An asparagine stands among leucine and methionine side chains on a long helix of hemolysin XhlA from Eubacteriales, offering hydrogen bonds in the middle of a greasy surface. This protein is the target, and its partner is a two-helix minibinder of 83 residues.

Target sequence: MTDEEIAVKLTVLEQETKSAKHRLDDLEVQNQAIQDLALSVRELTINMTRMMEEQEKQGQDIDTLKAVPGKNWGAVKKALFNAFLGSLGTAVGAALLWLLKQS

Starting binder: SSLEARIERNIALAEKAASQAREIRRKAKRFKRQLERSGGDPEQRRRAIAVLDIIADPMERLTDALEILLEQLRAQLEAVRAQ

All structures here are computer models, and all binding effects are predicted from them rather than measured.

The asparagine is target N47, which hydrogen-bonds to binder Q20 and the backbone of binder L13. The binder's first helix runs along the target from Q30 to L65, while its second lays nonpolar side chains against target L44, M48 and M51. Each step alters the current lead, initially the starting binder, and substitutions carry forward only when the step improves on it.

Probably, L to W at position 13 with Q to Y at position 20 leaves the binder holding the target far less tightly. The tryptophan still meets target R50, M51 and E54, and the tyrosine lies against target E43, L44 and N47, but neither position hydrogen-bonds to N47 any longer. Aromatic bulk seems a poor exchange for that polar fit, though the blame cannot be apportioned.

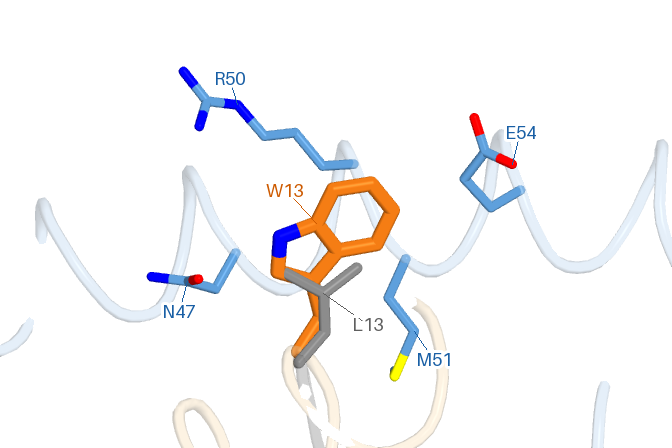
L to W at position 13 beside target N47, R50, M51 and E54, with the old side chain gray, the new one orange and target residues blue. In every panel, a dashed line is a polar contact in that particular model; the text counts only contacts that most of the models share.

The binder is altered by A to N at position 17 and V to A at position 51, and its predicted grip stays about as it was. The asparagine fills out toward target L44 and M48 and bonds to the backbone of target N47, while binder L13 loses its bond to that residue, perhaps an even trade. Position 51 gives up a faint touch on target W98.

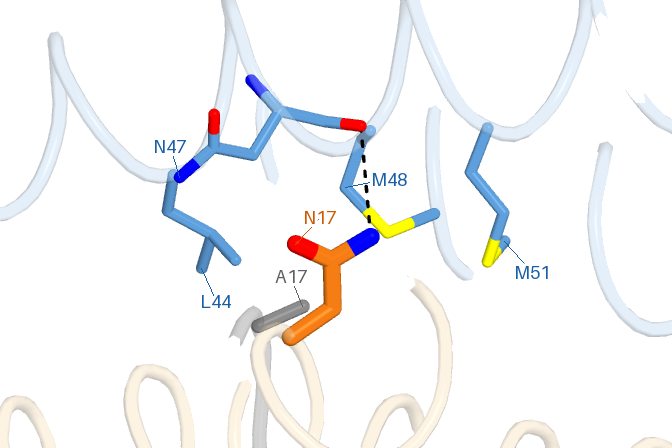
A to N at position 17, with target L44, N47, M48 and M51.

If K to T at position 16 and L to F at position 52 go ahead, the current lead is expected to be roughly matched. Position 16 only grazes target N47 in either form. The phenylalanine settles against target I34 and L37, where leucine merely brushed L37, yet the added contact brings no evident gain.

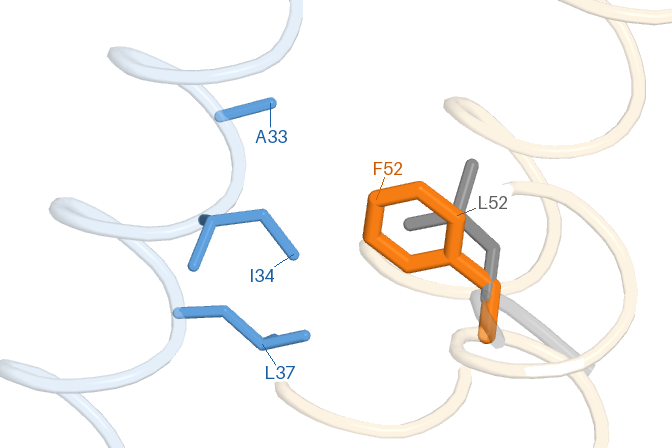
L to F at position 52, with target A33, I34 and L37.

Together, A to K at position 48 and L to N at position 69 improve predicted binding, and this design becomes the current lead. Where alanine hardly reached target W98, lysine lies along it and hydrogen-bonds to target Q30. Position 69 exchanges leucine's contacts with target M51 and Q55 for a hydrogen bond to Q55 and contact with target V76 and L80. Each new residue thus links the target's long helix to its C-terminal helical stretch, a plausible benefit that cannot be assigned to either alone.

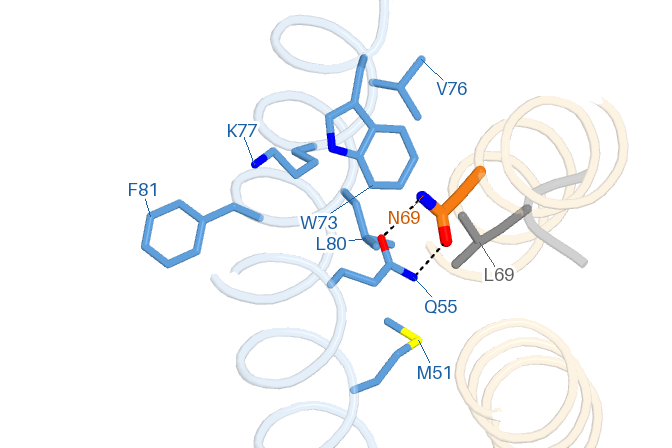
L to N at position 69, with target M51, Q55, V76 and L80.

With S to K at position 38 and Q to M at position 72, the binder is predicted to hold about as tightly. The lysine, in the binder's loop, turns a marginal approach to target D26 into a salt bridge, and methionine keeps glutamine's neighbors, target W73 and V76. Salt bridges at an interface's edge compete with water, which may explain the small return.

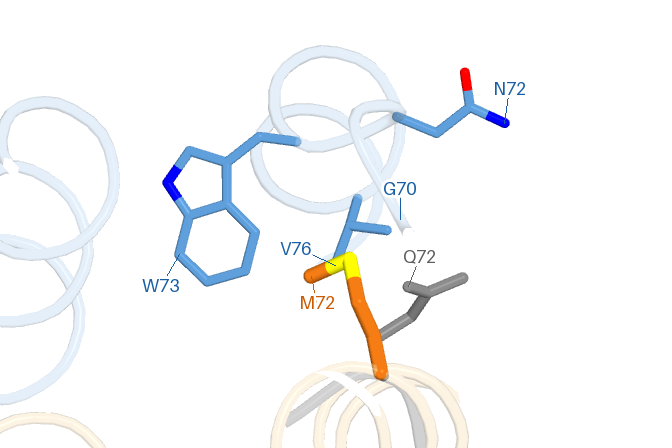
Q to M at position 72, with target N72, W73 and V76.

The next step brings I to Q at position 24 and F to D at position 31, and the modelled grip loosens greatly. Glutamine hydrogen-bonds to target S40 but abandons isoleucine's contacts with target V41 and L44. Aspartate finds no stable partner where phenylalanine met target Q30, A33, I34 and W98. Both substitutions strip nonpolar surface from the first helix, and either or both could be responsible.

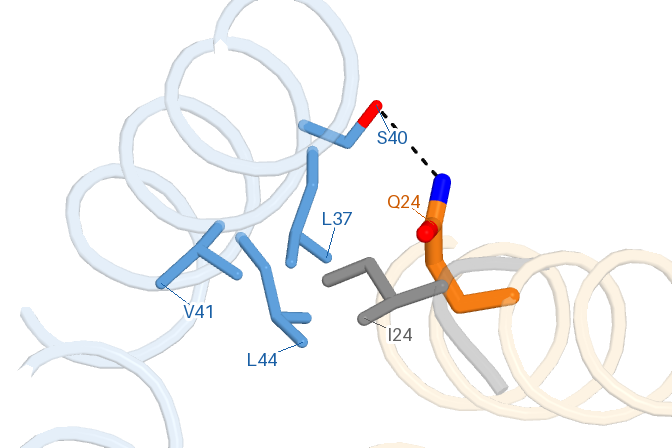
I to Q at position 24, with target L37, S40, V41 and L44.

If P to L at position 58 and V to L at position 80 are made, the result is predicted to be about level with the current lead. The binder shifts on the target, with position 58 moving from target S87 and T90 to L88 and V92, and position 80 losing target V68. Gains and losses along the second helix appear to cancel.

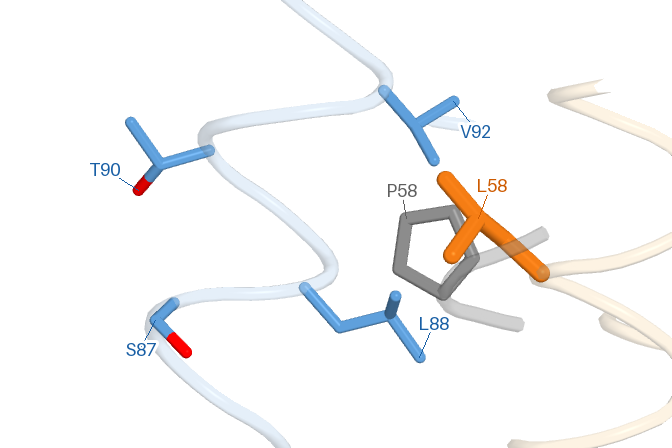
P to L at position 58, with target S87, L88, T90 and V92.

Pairing Q to Y at position 72 with A to V at position 75 has little effect on computed binding. Tyrosine retains target W73 and V76 and adds a hydrogen bond to target N72, while binder L73 slips off target Q55. Position 75 has no lasting contact with the target before or after.

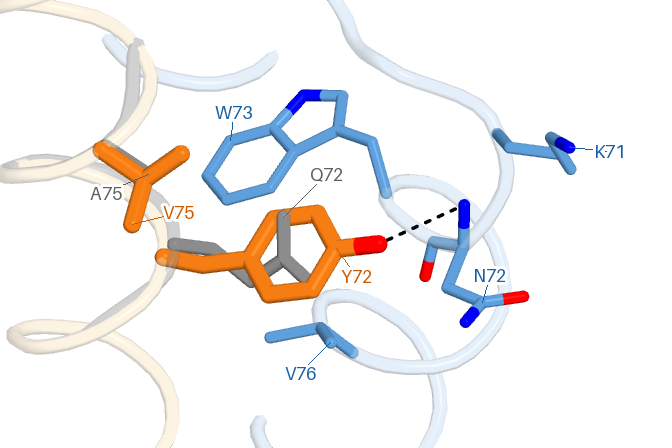
Q to Y at position 72 and A to V at position 75, with target K71, N72, W73 and V76.

After K to G at position 27 and Q to T at position 76, the binder is expected to bind about as tightly. Glycine forfeits a salt bridge to target D36 and a hydrogen bond to target S40. Threonine keeps target W73 but loses I62, V68 and a hydrogen bond to Q58. The contacts do not explain why so much can go at so little cost.

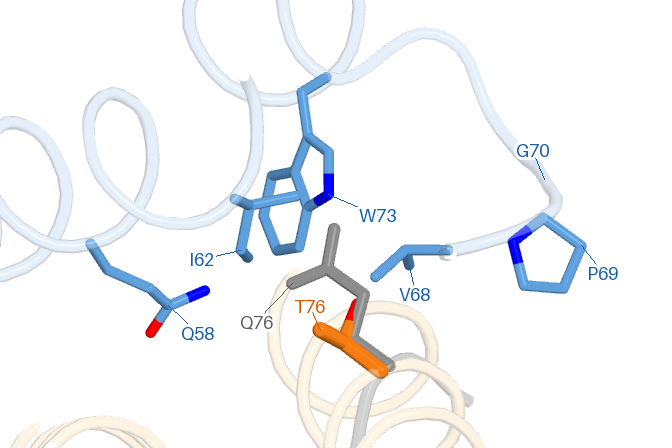
Q to T at position 76, with target Q58, I62, V68 and W73.

The binder is altered by I to V at position 24 and V to A at position 51. Its predicted grip tightens, and both substitutions pass into the current lead. Valine stays on target S40 and V41 while releasing L44, and position 51 moves from target A94, L97 and W98 to A95, W98 and L99. Nearby, binder A28 gains target L37, binder R47 gains target W98, and binder Q44 hydrogen-bonds to target Q102. Smaller side chains may let the helices nest more closely. The same alanine brought no gain with a different partner in the starting binder, so any benefit from it may depend on context.

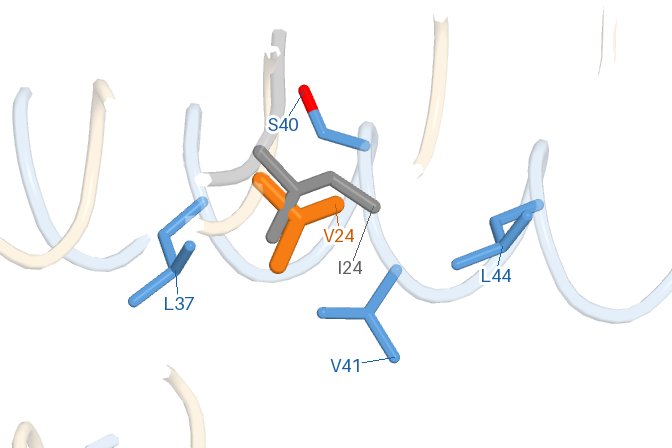
I to V at position 24, with target L37, S40, V41 and L44.

Should Q to M at position 34 and A to F at position 65 go ahead, predicted binding will be close to that of the current lead. Position 34 stays at the fringe of target V29 and A33. Phenylalanine meets target F81 in place of L80, but binder L62 loses target A83 and S87, so the ring seems mainly to redistribute contact.

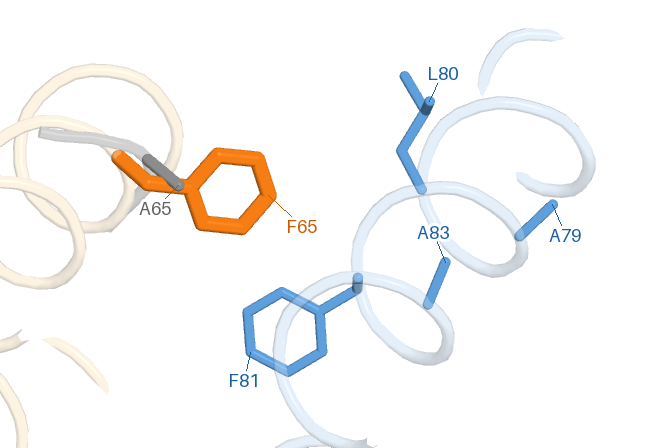
A to F at position 65, with target A79, L80, F81 and A83.

Combining A to N at position 17 with A to F at position 65 makes no clear difference to modelled binding. Once more the asparagine gains a bond to the backbone of target N47 as binder L13 loses its own bond to that residue. The phenylalanine now trades target L80 for A83, suggesting that it has no single preferred seat.

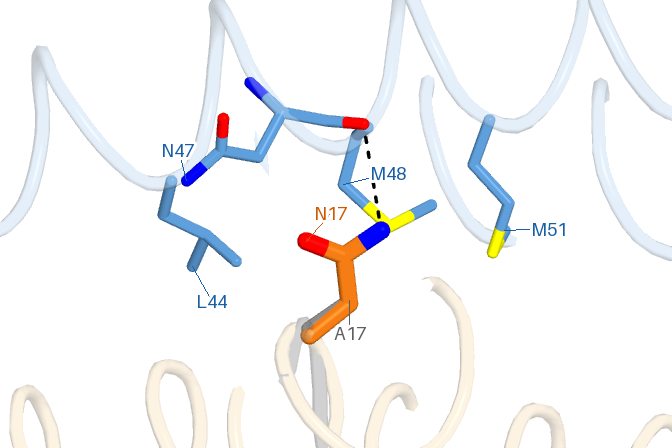
A to N at position 17, with target L44, N47, M48 and M51.

By prediction, L to D at position 52 with V to I at position 80 leaves the binder less tightly bound. Aspartate loses leucine's contact with target L99, and the links from binder Q44 to target Q102 and binder I55 to target A95 go too. Isoleucine keeps target V68 and adds A67. The charge at a formerly nonpolar contact is the likelier cause, although it is not tested alone.

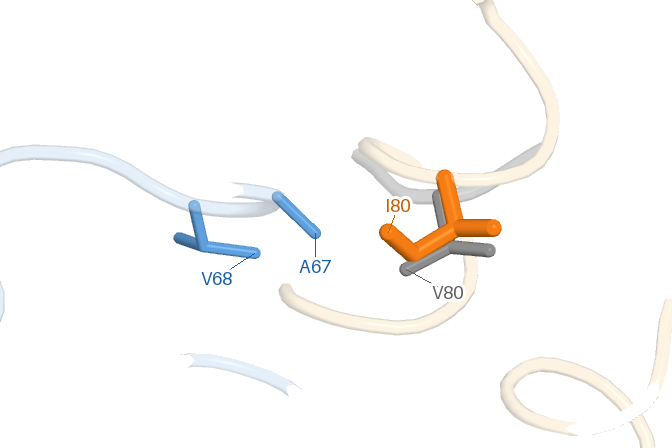
V to I at position 80, with target A67 and V68.

The binder takes L to V at position 35 and I to T at position 54, and its computed grip is much the same. Valine withdraws to the margin of target Q30. Threonine, branched like isoleucine, still rests against target A91 and A95, so shape may suffice there.

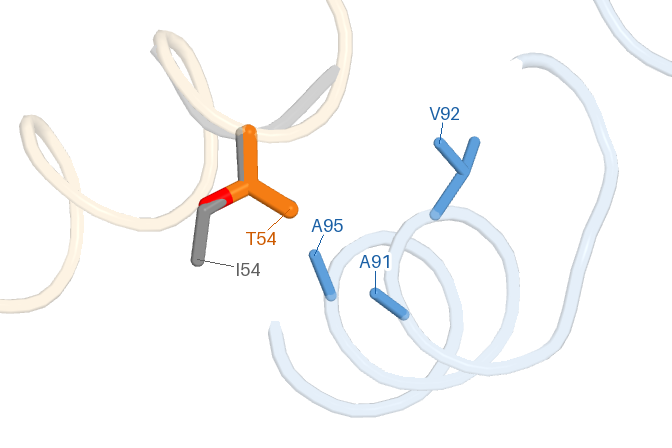
I to T at position 54, with target A91, V92 and A95.

If K to M at position 27 and R to K at position 47 go in, the current lead is predicted to be about equalled. Methionine replaces lysine's polar bonds to target D36 and S40 with plain contact across D36, L37 and S40, and position 47 stays on target W98. As with glycine, the salt bridge looks dispensable.

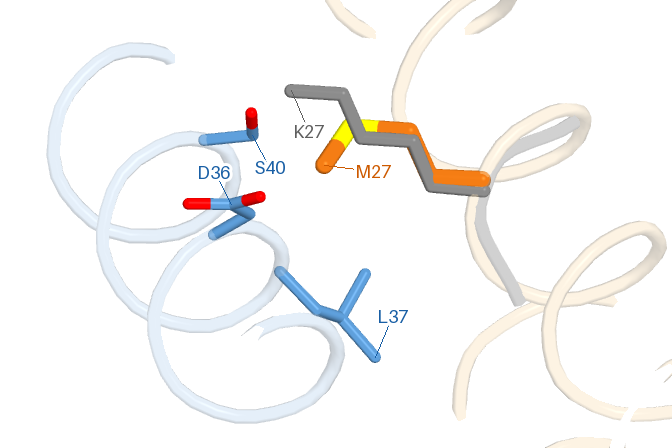
K to M at position 27, with target D36, L37 and S40.

Substituting F to L at position 31 and L to F at position 62 scarcely affects predicted binding. Leucine covers target Q30, A33 and I34 as the ring did. Position 62 keeps target L44 and M48 while swapping A83 and S87 for F84. Both sites remain hydrophobic, which may be their main requirement.

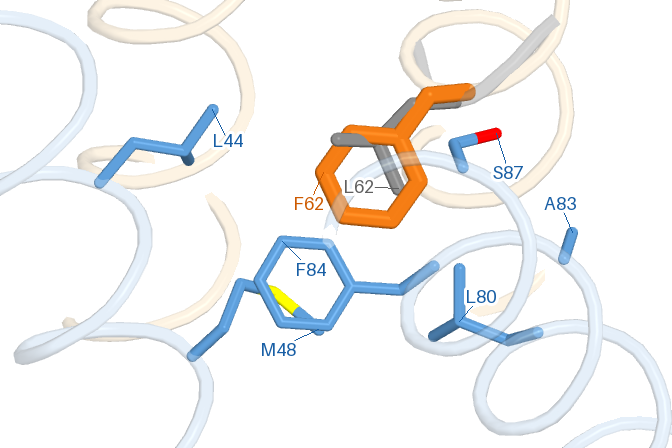
L to F at position 62, with target L44, M48, A83, F84 and S87.

With A to V at position 28 and F to E at position 31, the binder is expected to hold less tightly. Valine keeps alanine's contact with target L37, but glutamate loses target Q30 and I34 and only skims A33. Farther off, binder L13 loses its bond to target N47. The echo of the earlier aspartate suggests that this patch disfavors an acid, though valine may contribute.

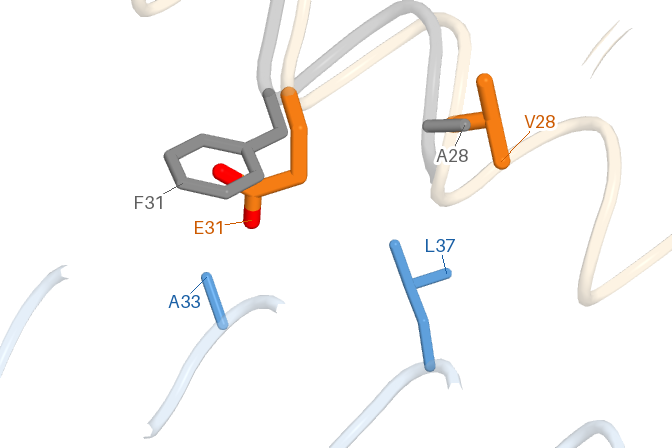
F to E at position 31 and A to V at position 28, with target A33 and L37 and the old binder laid onto the new pose.

The binder is altered by F to L at position 31 and D to P at position 41, and its predicted grip is essentially unchanged. Leucine again preserves the contacts with target Q30, A33 and I34, so an aromatic ring seems unnecessary. Position 41, in the loop, has no steady partner on the target in either form.

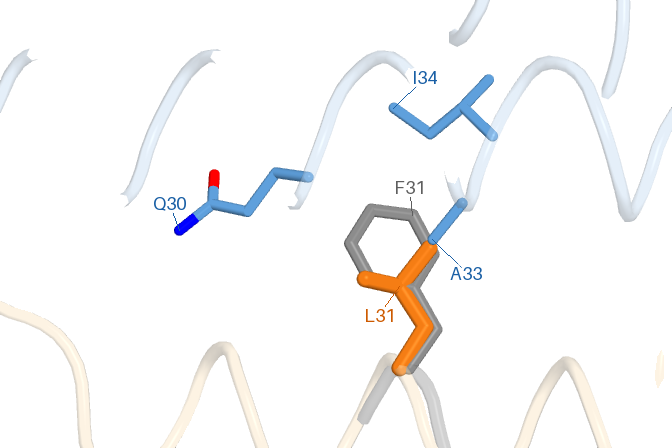
F to L at position 31, with target Q30, A33 and I34.

The best design overall carries I to V at position 24, A to K at position 48, V to A at position 51 and L to N at position 69. It is predicted to bind far better than the start, and its interface is modelled with confidence.

Final binder: SSLEARIERNIALAEKAASQAREVRRKAKRFKRQLERSGGDPEQRRRKIAALDIIADPMERLTDALEINLEQLRAQLEAVRAQ

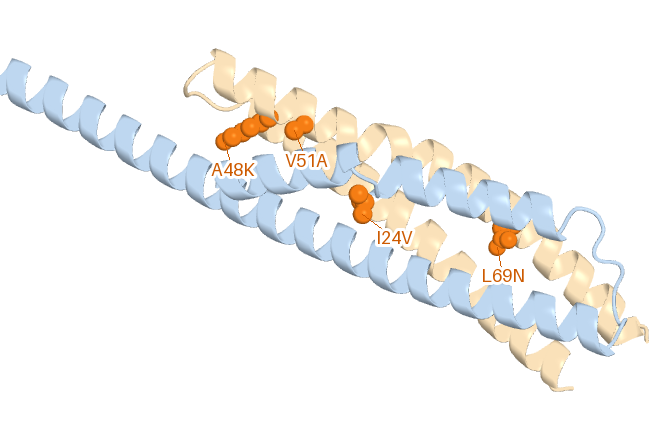
The whole final complex, with the target pale blue, the binder pale orange and side chains that differ from the start as orange spheres.

The predictions favor a binder that engages both the target's long helix and its C-terminal stretch. On the binder's first helix, they favor L13 and Q20 bonded to target N47, a compact nonpolar residue at position 24 against target S40 and V41, and phenylalanine or leucine at position 31 over target A33 and I34. Binder R6 and N10 supply polar bonds around target E54, Q58 and D61, though neither is varied.

On the second helix, the favored combination has lysine at position 48 and asparagine at position 69 bonding to target Q30 and Q55, alanine at position 51 against target A95, W98 and L99, and hydrophobic residues at positions 52 and 62. Added contacts at the rim bring little predicted gain. The things to avoid, each inferred from paired substitutions, are large aromatics at positions 13 and 20 together, glutamine at position 24, and acidic side chains at positions 31 and 52.